Mutating a nanobody against a Sphingobium integron gene cassette protein

The target is an integron gene cassette protein from Sphingobium, or possibly one domain of it: MIISFIDERFELVDTDNFRELKLAATAPLPPRMLKDQLGRIDGDHVWVGEPWFLAQPCAESHEWVGLFRQMKEYASGMGWVDSSGAIRVHIETSHDESITG

The starting nanobody, numbered sequentially rather than by an antibody scheme, is: QVQLVESGGGLVQAGGSLKVSCAASGRTSSISLMAWFRQAPGKEREFVSGIARNGHAEYADSVKGRFTISRDNTKNTVSLQMDSLKPEDTAVYYCAAVSYPIFSPDDASLYQYWGQGTQVTVSS

Predicted structure:
């Protein structure tokens, strides 16, 4: 599943894909937008709290919430969840791909 | 932007031990998971072991109890200690890495970066 930046808002897309979790951007995002909408910035990552995920339209489904909680439990064992319960999400920018061209 | 280089492969007798290492360079601070895969001739690439930045390790059932993965975050190096080696462990061992959380570490298609591989040969 992917956190996408659309129309100055972060939205969750590809929501049935529980195999990966990333933030996708076409350019570097303003740190204030990341902090104000998602959470604490940590280098190439942002720590996104569970309330943000549970506010997404897909969280109306009890089945989806159950699968999300299983994914978060796995992430916790891997050290990708902090003491507040926020998930460490990598910021993928297309800028990195242009360095080789 | 991450390069991976494996080392430490070689020839060893069955029951012996070998250590392979993977050095990461480039944007290594973004790496969330590093893993070892292996591929024997005529077979598909298979998961061996993975390790997260916090040191949590996972193993394929076929190597559990015999192999130990470790990570040095200061040197950006992952090592695989292989004990009680069997002829079935003969393969090219590949280092892999990914920057984002993945929840099926045994799925090779989820990994972004791959090394060139190191040959491990276990003679009977």
């Amino acid at each position: 599943m992917i956190i996408s930046f659309i129309d100055e808002r972060f939205e969750l897309v590809d929501t049935d894909n529980f195999r990966e979790l990333k933030l996708a951007a076409t350019a570097p995002l303003p740190p204030r937008m990341l902090k104000d909408q998602l959470g604490r910035i940590d280098g190439d990552h942002v720590w996104v709290g569970e309330p943000w995920f549970l506010a997404q339209p897909c969280a109306e489904s009890h089945e989806w919430v159950g699968l999300f909680r299983q994914m978060k439990e796995y992430a916790s064992g891997m050290g990708w969840v902090d003491s507040s319960g926020a998930i460490r999400v990598h910021i993928e920018t297309s800028h990195d791909e242009s360095i080789t061209g | 932007q991450v390069q991976l280089v494996e080392s430490g492969g070689g020839l060893v007798q069955a029951g012996g031990s070998l250590k392979v290492s993977c050095a990461a360079s480039g944007r290594t601070s973004s790496i969330s998971l590093m893993a070892w895969f292996r591929q024997a001739p005529g077979k598909e690439r298979e998961f061996v072991s993975g390790i997260a930045r916090n040191g949590h390790a996972e193993y394929a059932d076929s190597v559990k109890g015999r192999f130990t993965i470790s990570r040095d975050n200061t040197k950006n190096t992952v090592s695989l200690q292989m004990d009680s080696l069997k002829p079935e462990d003969t393969a090219v061992y590949y280092c892999a890495a990914v920057s984002y959380p993945i929840f099926s570490p045994d799925d090779a298609s989820l990994y972004q970066y791959w090394g060139q591989g190191t040959q491990v040969t276990v003679s009977s």

Every structure here is a computed model, and every outcome is a prediction drawn from such models rather than a measurement.

What happens when the binder takes H56R and S99T together? H56 in CDR2 rests against target M78, while S99 in CDR3 touches target H90 and hydrogen-bonds through its backbone to target H45. The modelled interface improves greatly, and this variant becomes the template, the design on which further mutations are made. R56 stays against M78, and T99 exchanges the H45 bond for one to H90. Neither mutation can be credited alone.

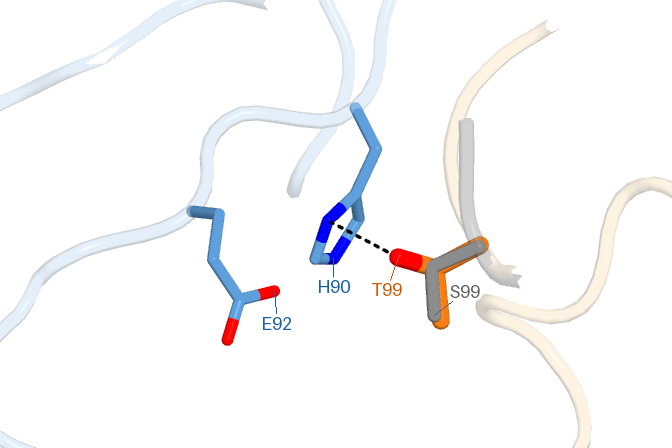
S99T beside target H90 and E92, with the old side chain gray, the new one orange and target residues blue. Each close-up shows one of several predicted models, with close polar atoms joined by dashes; some don't hold up in repeat predictions, and the text doesn't count them.

How do S104Q and D107W fare in CDR3? Both original residues lie against target R19, and D107 forms a salt bridge with it. The predicted effect is strongly negative, so the template stays. No reliable binding pose emerges. Losing the charge partner of R19 is a plausible cause, though either larger side chain might also crowd the site.

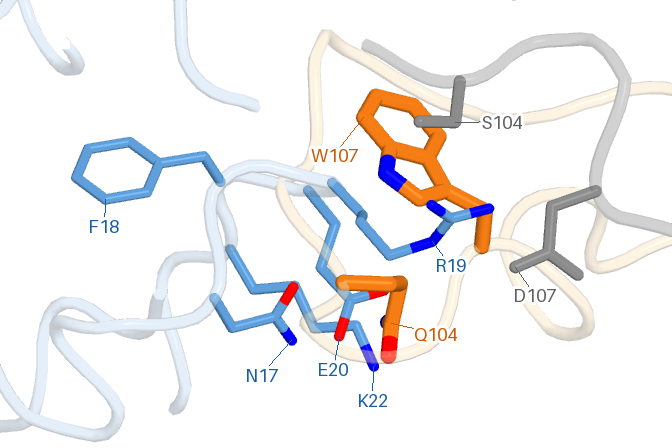
D107W and S104Q, laid onto the template's pose, near target F18, R19 and E20.

What does I102M do? Binder I102 only grazes target R19, E20, Y74 and W80. The modelled interface deteriorates sharply, and the mutation is dropped. The binder can no longer be placed with confidence, which the sparse contacts of isoleucine do not explain.

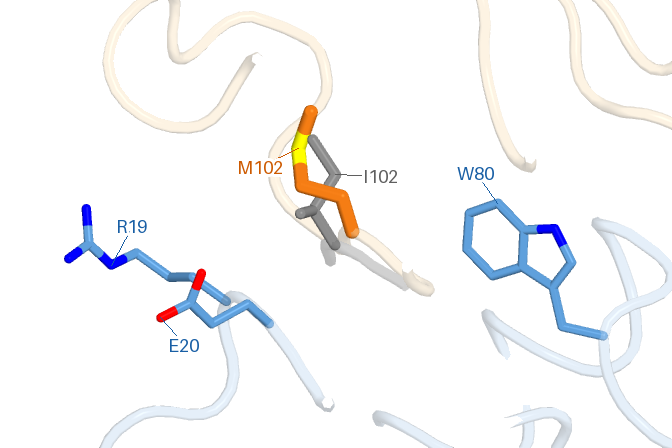
I102M with target R19, E20 and W80.

And I102V, which shortens the same lightly touching side chain? This mutation is expected to reduce affinity greatly and is not kept. V102 grazes the same target residues, and binder R56 even gains a hydrogen bond to the backbone of target G77. Since both replacements fare badly, the exact shape of isoleucine may support the CDR3 loop itself.

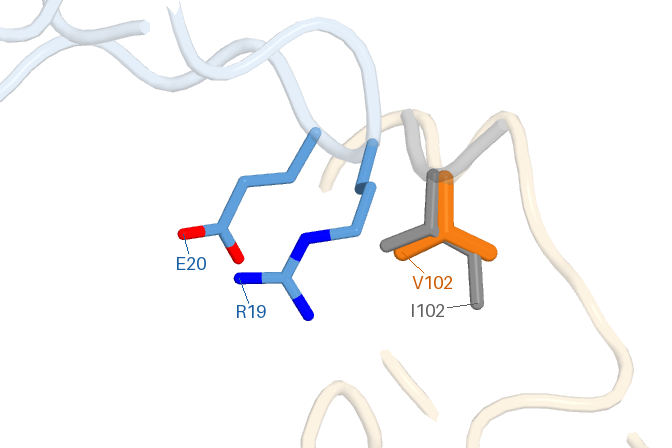
I102V with target R19 and E20.

What follows from pairing P105Y with Q112N? Binder P105 sits against target Y74, and Q112 brushes target E92. The predicted effect is negative and large, leaving the template unchanged. There is no dependable pose to inspect. Proline may hold CDR3 in a useful shape, but its part cannot be separated from that of Q112.

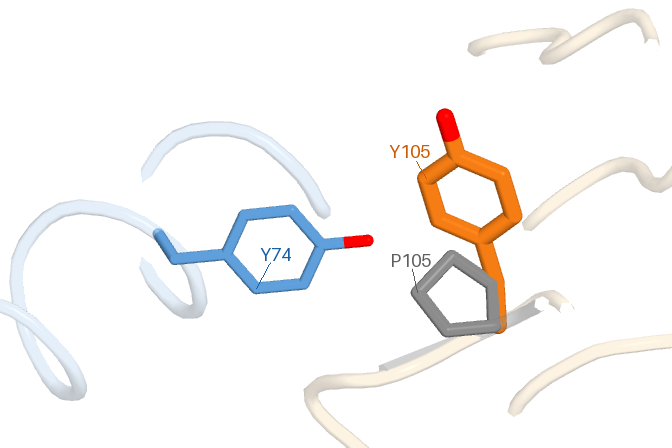
P105Y next to target Y74.

Does S30N in CDR1 make a difference? The serine makes only faint contact with target D44, H45 and H90. The predicted effect is neutral, and the template keeps S30. The longer asparagine hydrogen-bonds to D44 and H90 and lies against both histidines. These bonds may only repay the cost of taking polar groups out of water.

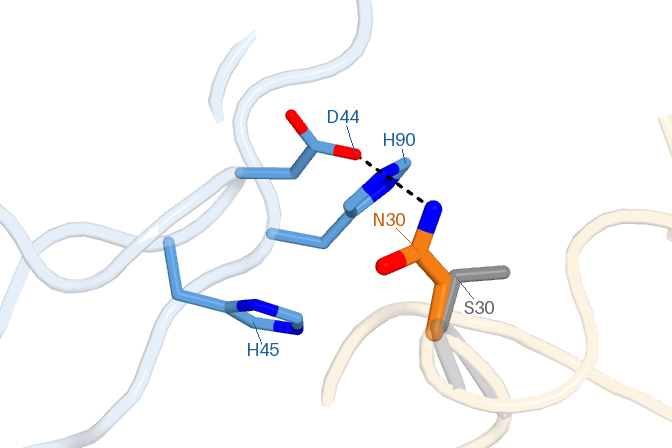
S30N with target D44, H45 and H90.

How does the interface respond to P101F? Binder P101 pairs its backbone with that of target L21, in a strand, and leans on target W80. A large reduction in affinity is expected, and the variant is set aside. The model finds no convincing pose, perhaps because the phenyl ring is too bulky where the backbones meet.

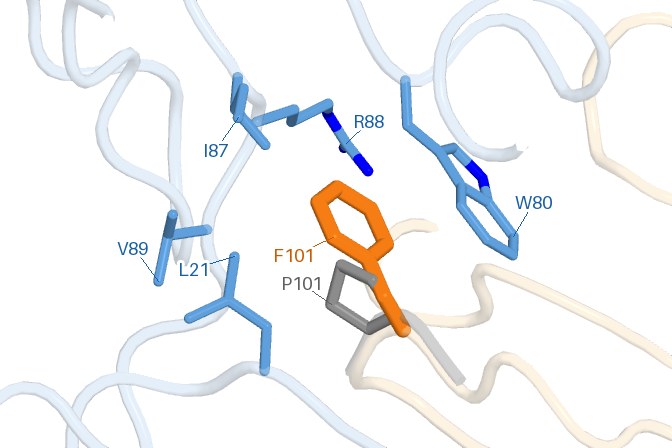
P101F among target L21, W80, I87, R88 and V89.

What about P101N, replacing that same proline beside target L21 and W80? The modelled interface improves, and N101 enters the template. Asparagine preserves both contacts and adds a hydrogen bond to the backbone of target R88. Elsewhere, binder S30 gains a bond to target D44, while S32, S104 and L110 of the binder lose contacts. A compact amide probably suits this site because it can reach the exposed backbone without crowding it.

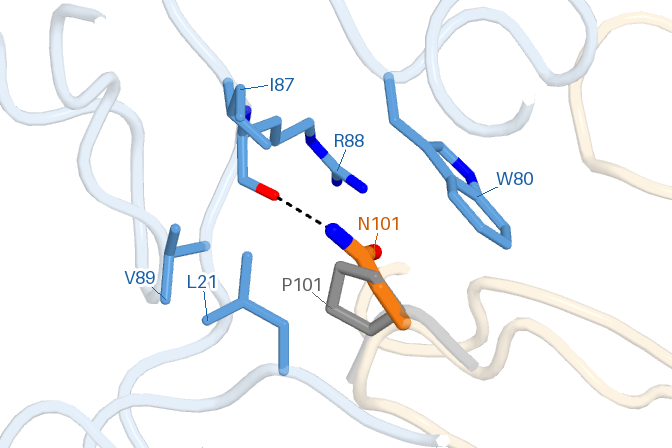
P101N among target L21, W80, I87, R88 and V89.

Where do Y100K and S104V lead? Binder Y100 lies across target E20 and K22, and S104 now scarcely reaches target R19. The pair is expected to enhance affinity, and both mutations are carried forward. K100 keeps the tyrosine's contacts and adds a salt bridge to E20, V104 settles against R19, and binder P105 regains contact with target Y74. Charge pairing and closer packing could each contribute.

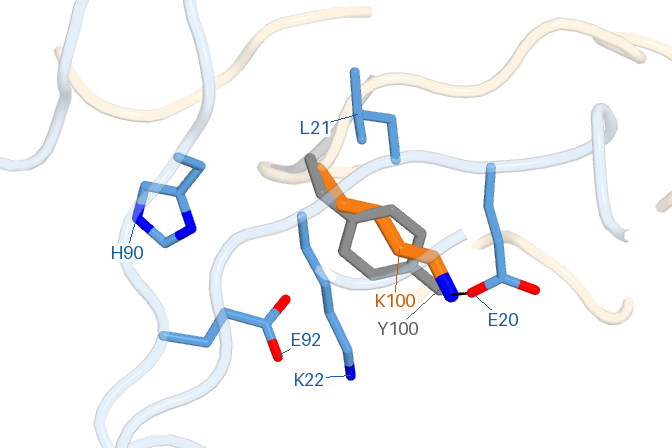
Y100K with target E20, L21, K22, H90 and E92.

What is the effect of L33T with F103S? Binder L33 in CDR1 skims target M78. Binder F103 nestles among target R19, E20, L21, M71, Y74, A75 and W80, with a backbone bond to R19. The modelled interface deteriorates severely, and the template stands. S103 keeps that bond and adds one to the backbone of target F18, but packs against only R19 and Y74, while T33 grazes W80. Emptying a largely hydrophobic pocket is the likeliest cause, although L33T may share the blame.

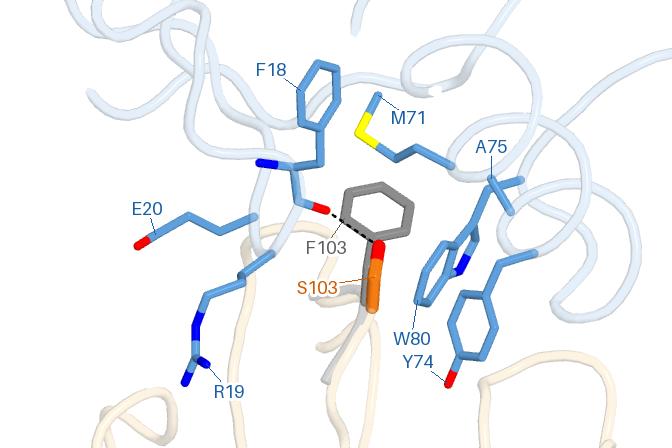
F103S with target F18, R19, M71, Y74, A75 and W80.

How do N54E and N101H work out together? Binder N54 hydrogen-bonds to the backbone of target G77 and M78, and N101 engages target L21, W80 and R88. The predicted effect is strongly negative, so neither is adopted. E54 trades its backbone partners for a hydrogen bond to W80 and a salt bridge to R88, and H101 adds contact with R88. Meanwhile binder S32 and A52 lose their packing against W80 and M78. The larger residues may gain their contacts by displacing their neighbors.

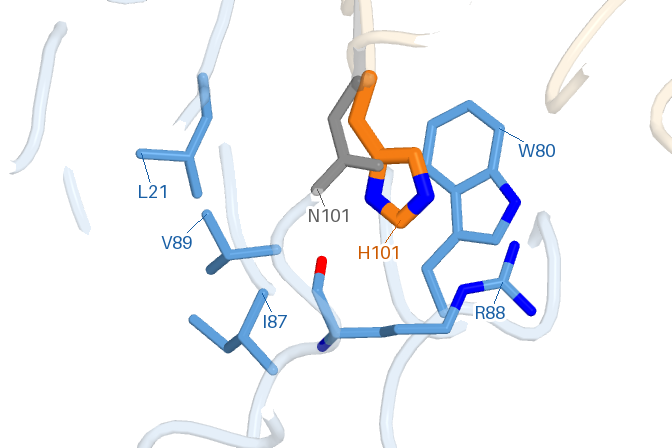
N101H among target L21, W80, I87, R88 and V89.

What comes of F103W plus Q112M? Binder F103 fills the pocket around target M71, Y74 and A75, and Q112 hydrogen-bonds to target E92. This variant is expected to reduce affinity and is left behind. W103 bonds to the M71 backbone but loses A75, and M112 cannot keep the E92 bond. Binder E58 and P105 also come away from Y74. Tryptophan may be too large for the pocket, though the lost E92 bond could matter too.

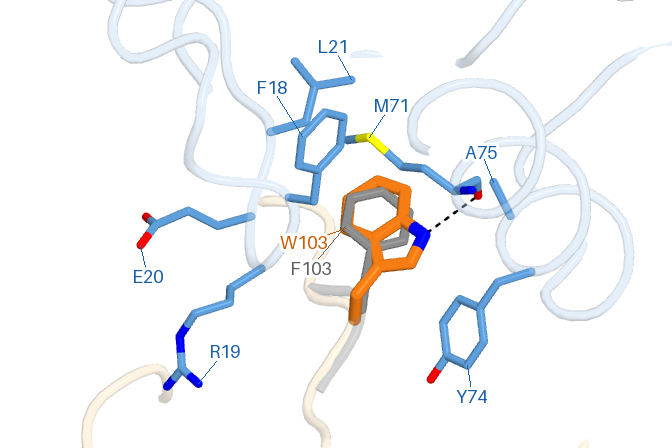
F103W with target R19, E20, L21, M71, Y74 and A75.

What does T99R bring? Binder T99 both touches and hydrogen-bonds to target H90. Predicted affinity stays about level, and T99 remains. Arginine keeps the packing but loses the bond, and binder S30 loses its bond to target D44. Neither bond appears decisive.

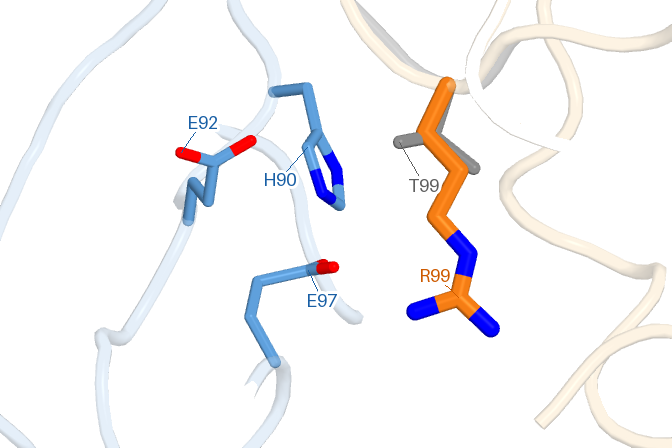
T99R with target H90, E92 and E97.

How does the binder take L33F and Y113I? L33 is in marginal contact with target M78, as Y113 is with target E97. The modelled interface is about as good as before, and the template is retained. F33 and binder E58 now pack against M78, but E58 and binder P105 lose their packing against target Y74, and I113 makes no lasting contact. Gains and losses may cancel.

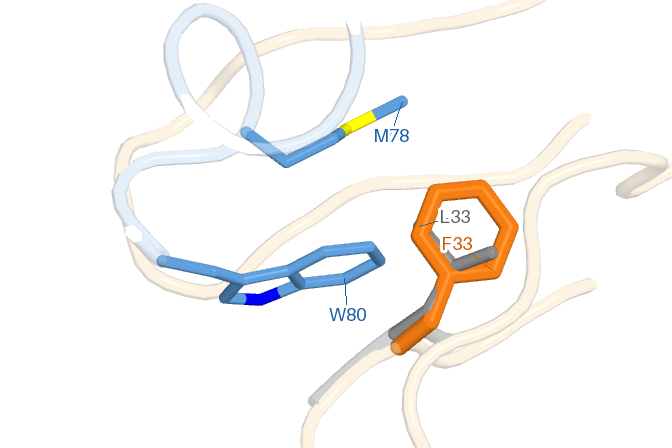
L33F near target M78 and W80.

What if CDR1 takes S29W? The serine just brushes target H45 and R88. Little change in affinity is expected, so S29 stays. Tryptophan only grazes those residues and target D44, suggesting a position on the rim where bulk finds nothing to fill.

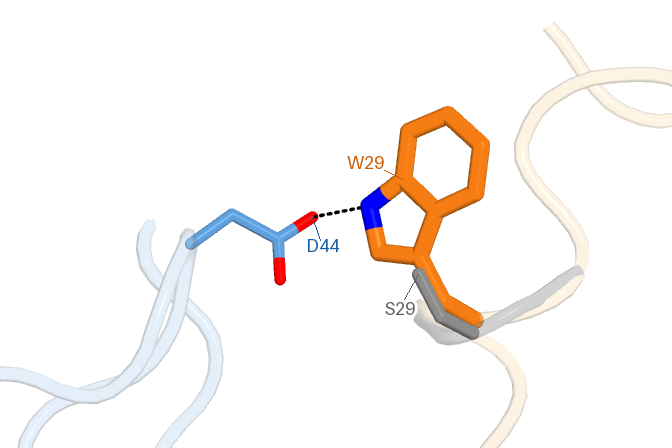
S29W near target D44.

What happens with L33Y and the reversion T99S? Binder L33 hardly reaches target M78, while T99 bonds to target H90. The predicted effect is roughly nil, and the template holds. Y33 lies against target M78 and W80, and S99 touches H90 without the bond. Binder S30 and P105 also lose contacts. The new packing may offset these losses, or threonine may matter little at position 99.

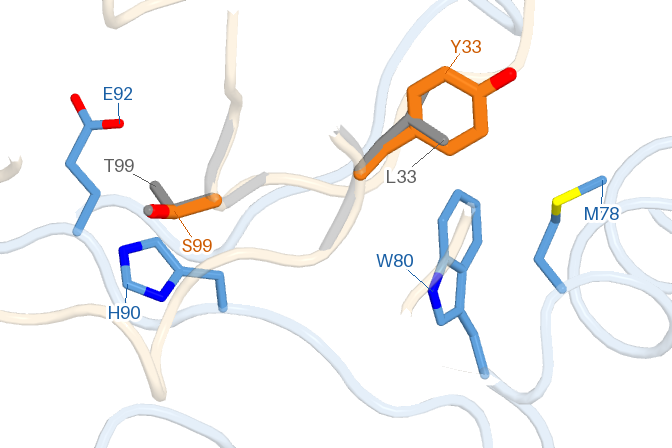
T99S and L33Y with target M78, W80, H90 and E92.

How does N101Y compare with the template? Binder N101 bonds to the backbones of target L21 and R88 and rests on target W80. The modelled interface deteriorates greatly, and asparagine is kept. Y101 retains all these contacts and adds packing against target I87 and R88, so contacts alone do not explain the result. Together with the phenylalanine and histidine variants, it suggests that an aromatic ring strains this site.

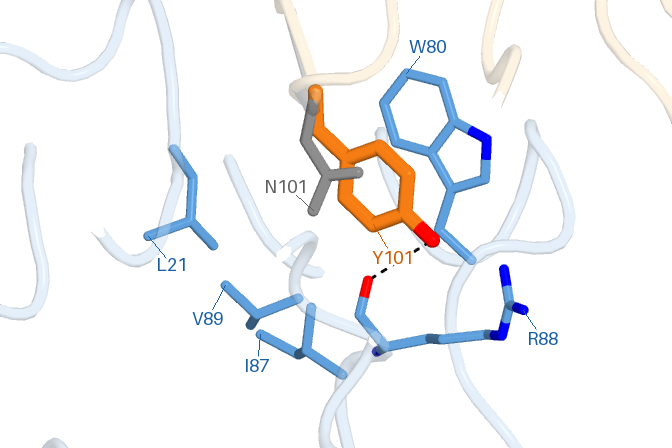
N101Y among target L21, W80, I87, R88 and V89.

What do S29L and L33N do in CDR1? S29 lightly touches target H45 and R88, and L33 lightly touches target M78. The predicted effect is negative, and both are discarded. The new residues remain peripheral, but binder N54 loses its packing against target G79, as do binder E58 and P105 against target Y74. Since position 29 tolerates tryptophan, a small polar residue at 33 is the likelier cause, perhaps by giving nearby loops less support.

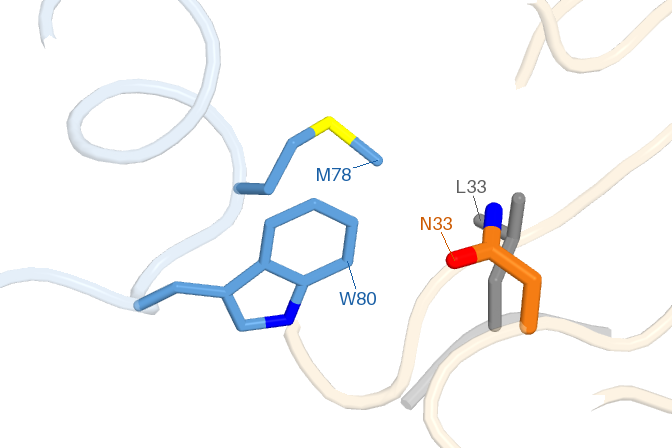
L33N near target M78 and W80.

The best design overall carries H56R, S99T, Y100K, P101N and S104V, which together are expected to enhance affinity greatly over the start. Its interface is modelled with confidence, and its sequence is: QVQLVESGGGLVQAGGSLKVSCAASGRTSSISLMAWFRQAPGKEREFVSGIARNGRAEYADSVKGRFTISRDNTKNTVSLQMDSLKPEDTAVYYCAAVTKNIFVPDDASLYQYWGQGTQVTVSS

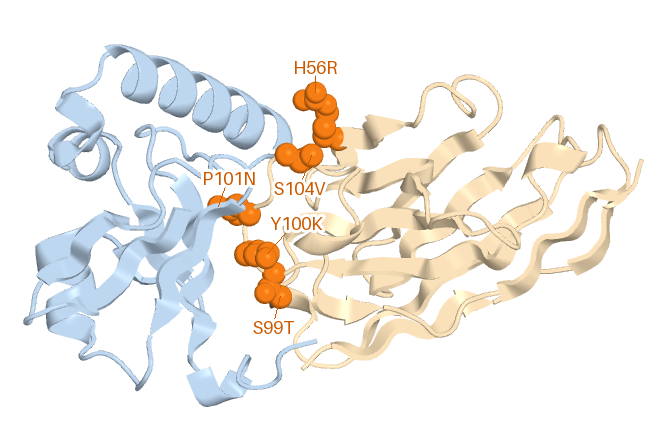
The final complex, with the target pale blue, the binder pale orange and the side chains that differ from the start as orange spheres.

The predictions favor a binder whose CDR3 carries the interface. They prefer phenylalanine at 103, in the pocket lined by target L21, M71, Y74, A75 and W80, with isoleucine at 102 and a compact asparagine at 101 bonding to the target's backbone. Around this core, the favored design pairs binder K100 with target E20 and binder D107 with target R19, while V104 and P105 supply nonpolar packing. In CDR2, N54 and R56 lie against target M78. The evidence for these surrounding positions comes from paired mutations, so their individual roles are less certain.

The predictions disfavor aromatic rings at binder position 101 and even conservative changes at 102. They probably also disfavor shrinking or enlarging F103, removing D107 or P105, and placing small polar residues at 33. Binder positions 29, 30 and 99 are more forgiving, and added contacts do not by themselves signal higher predicted affinity.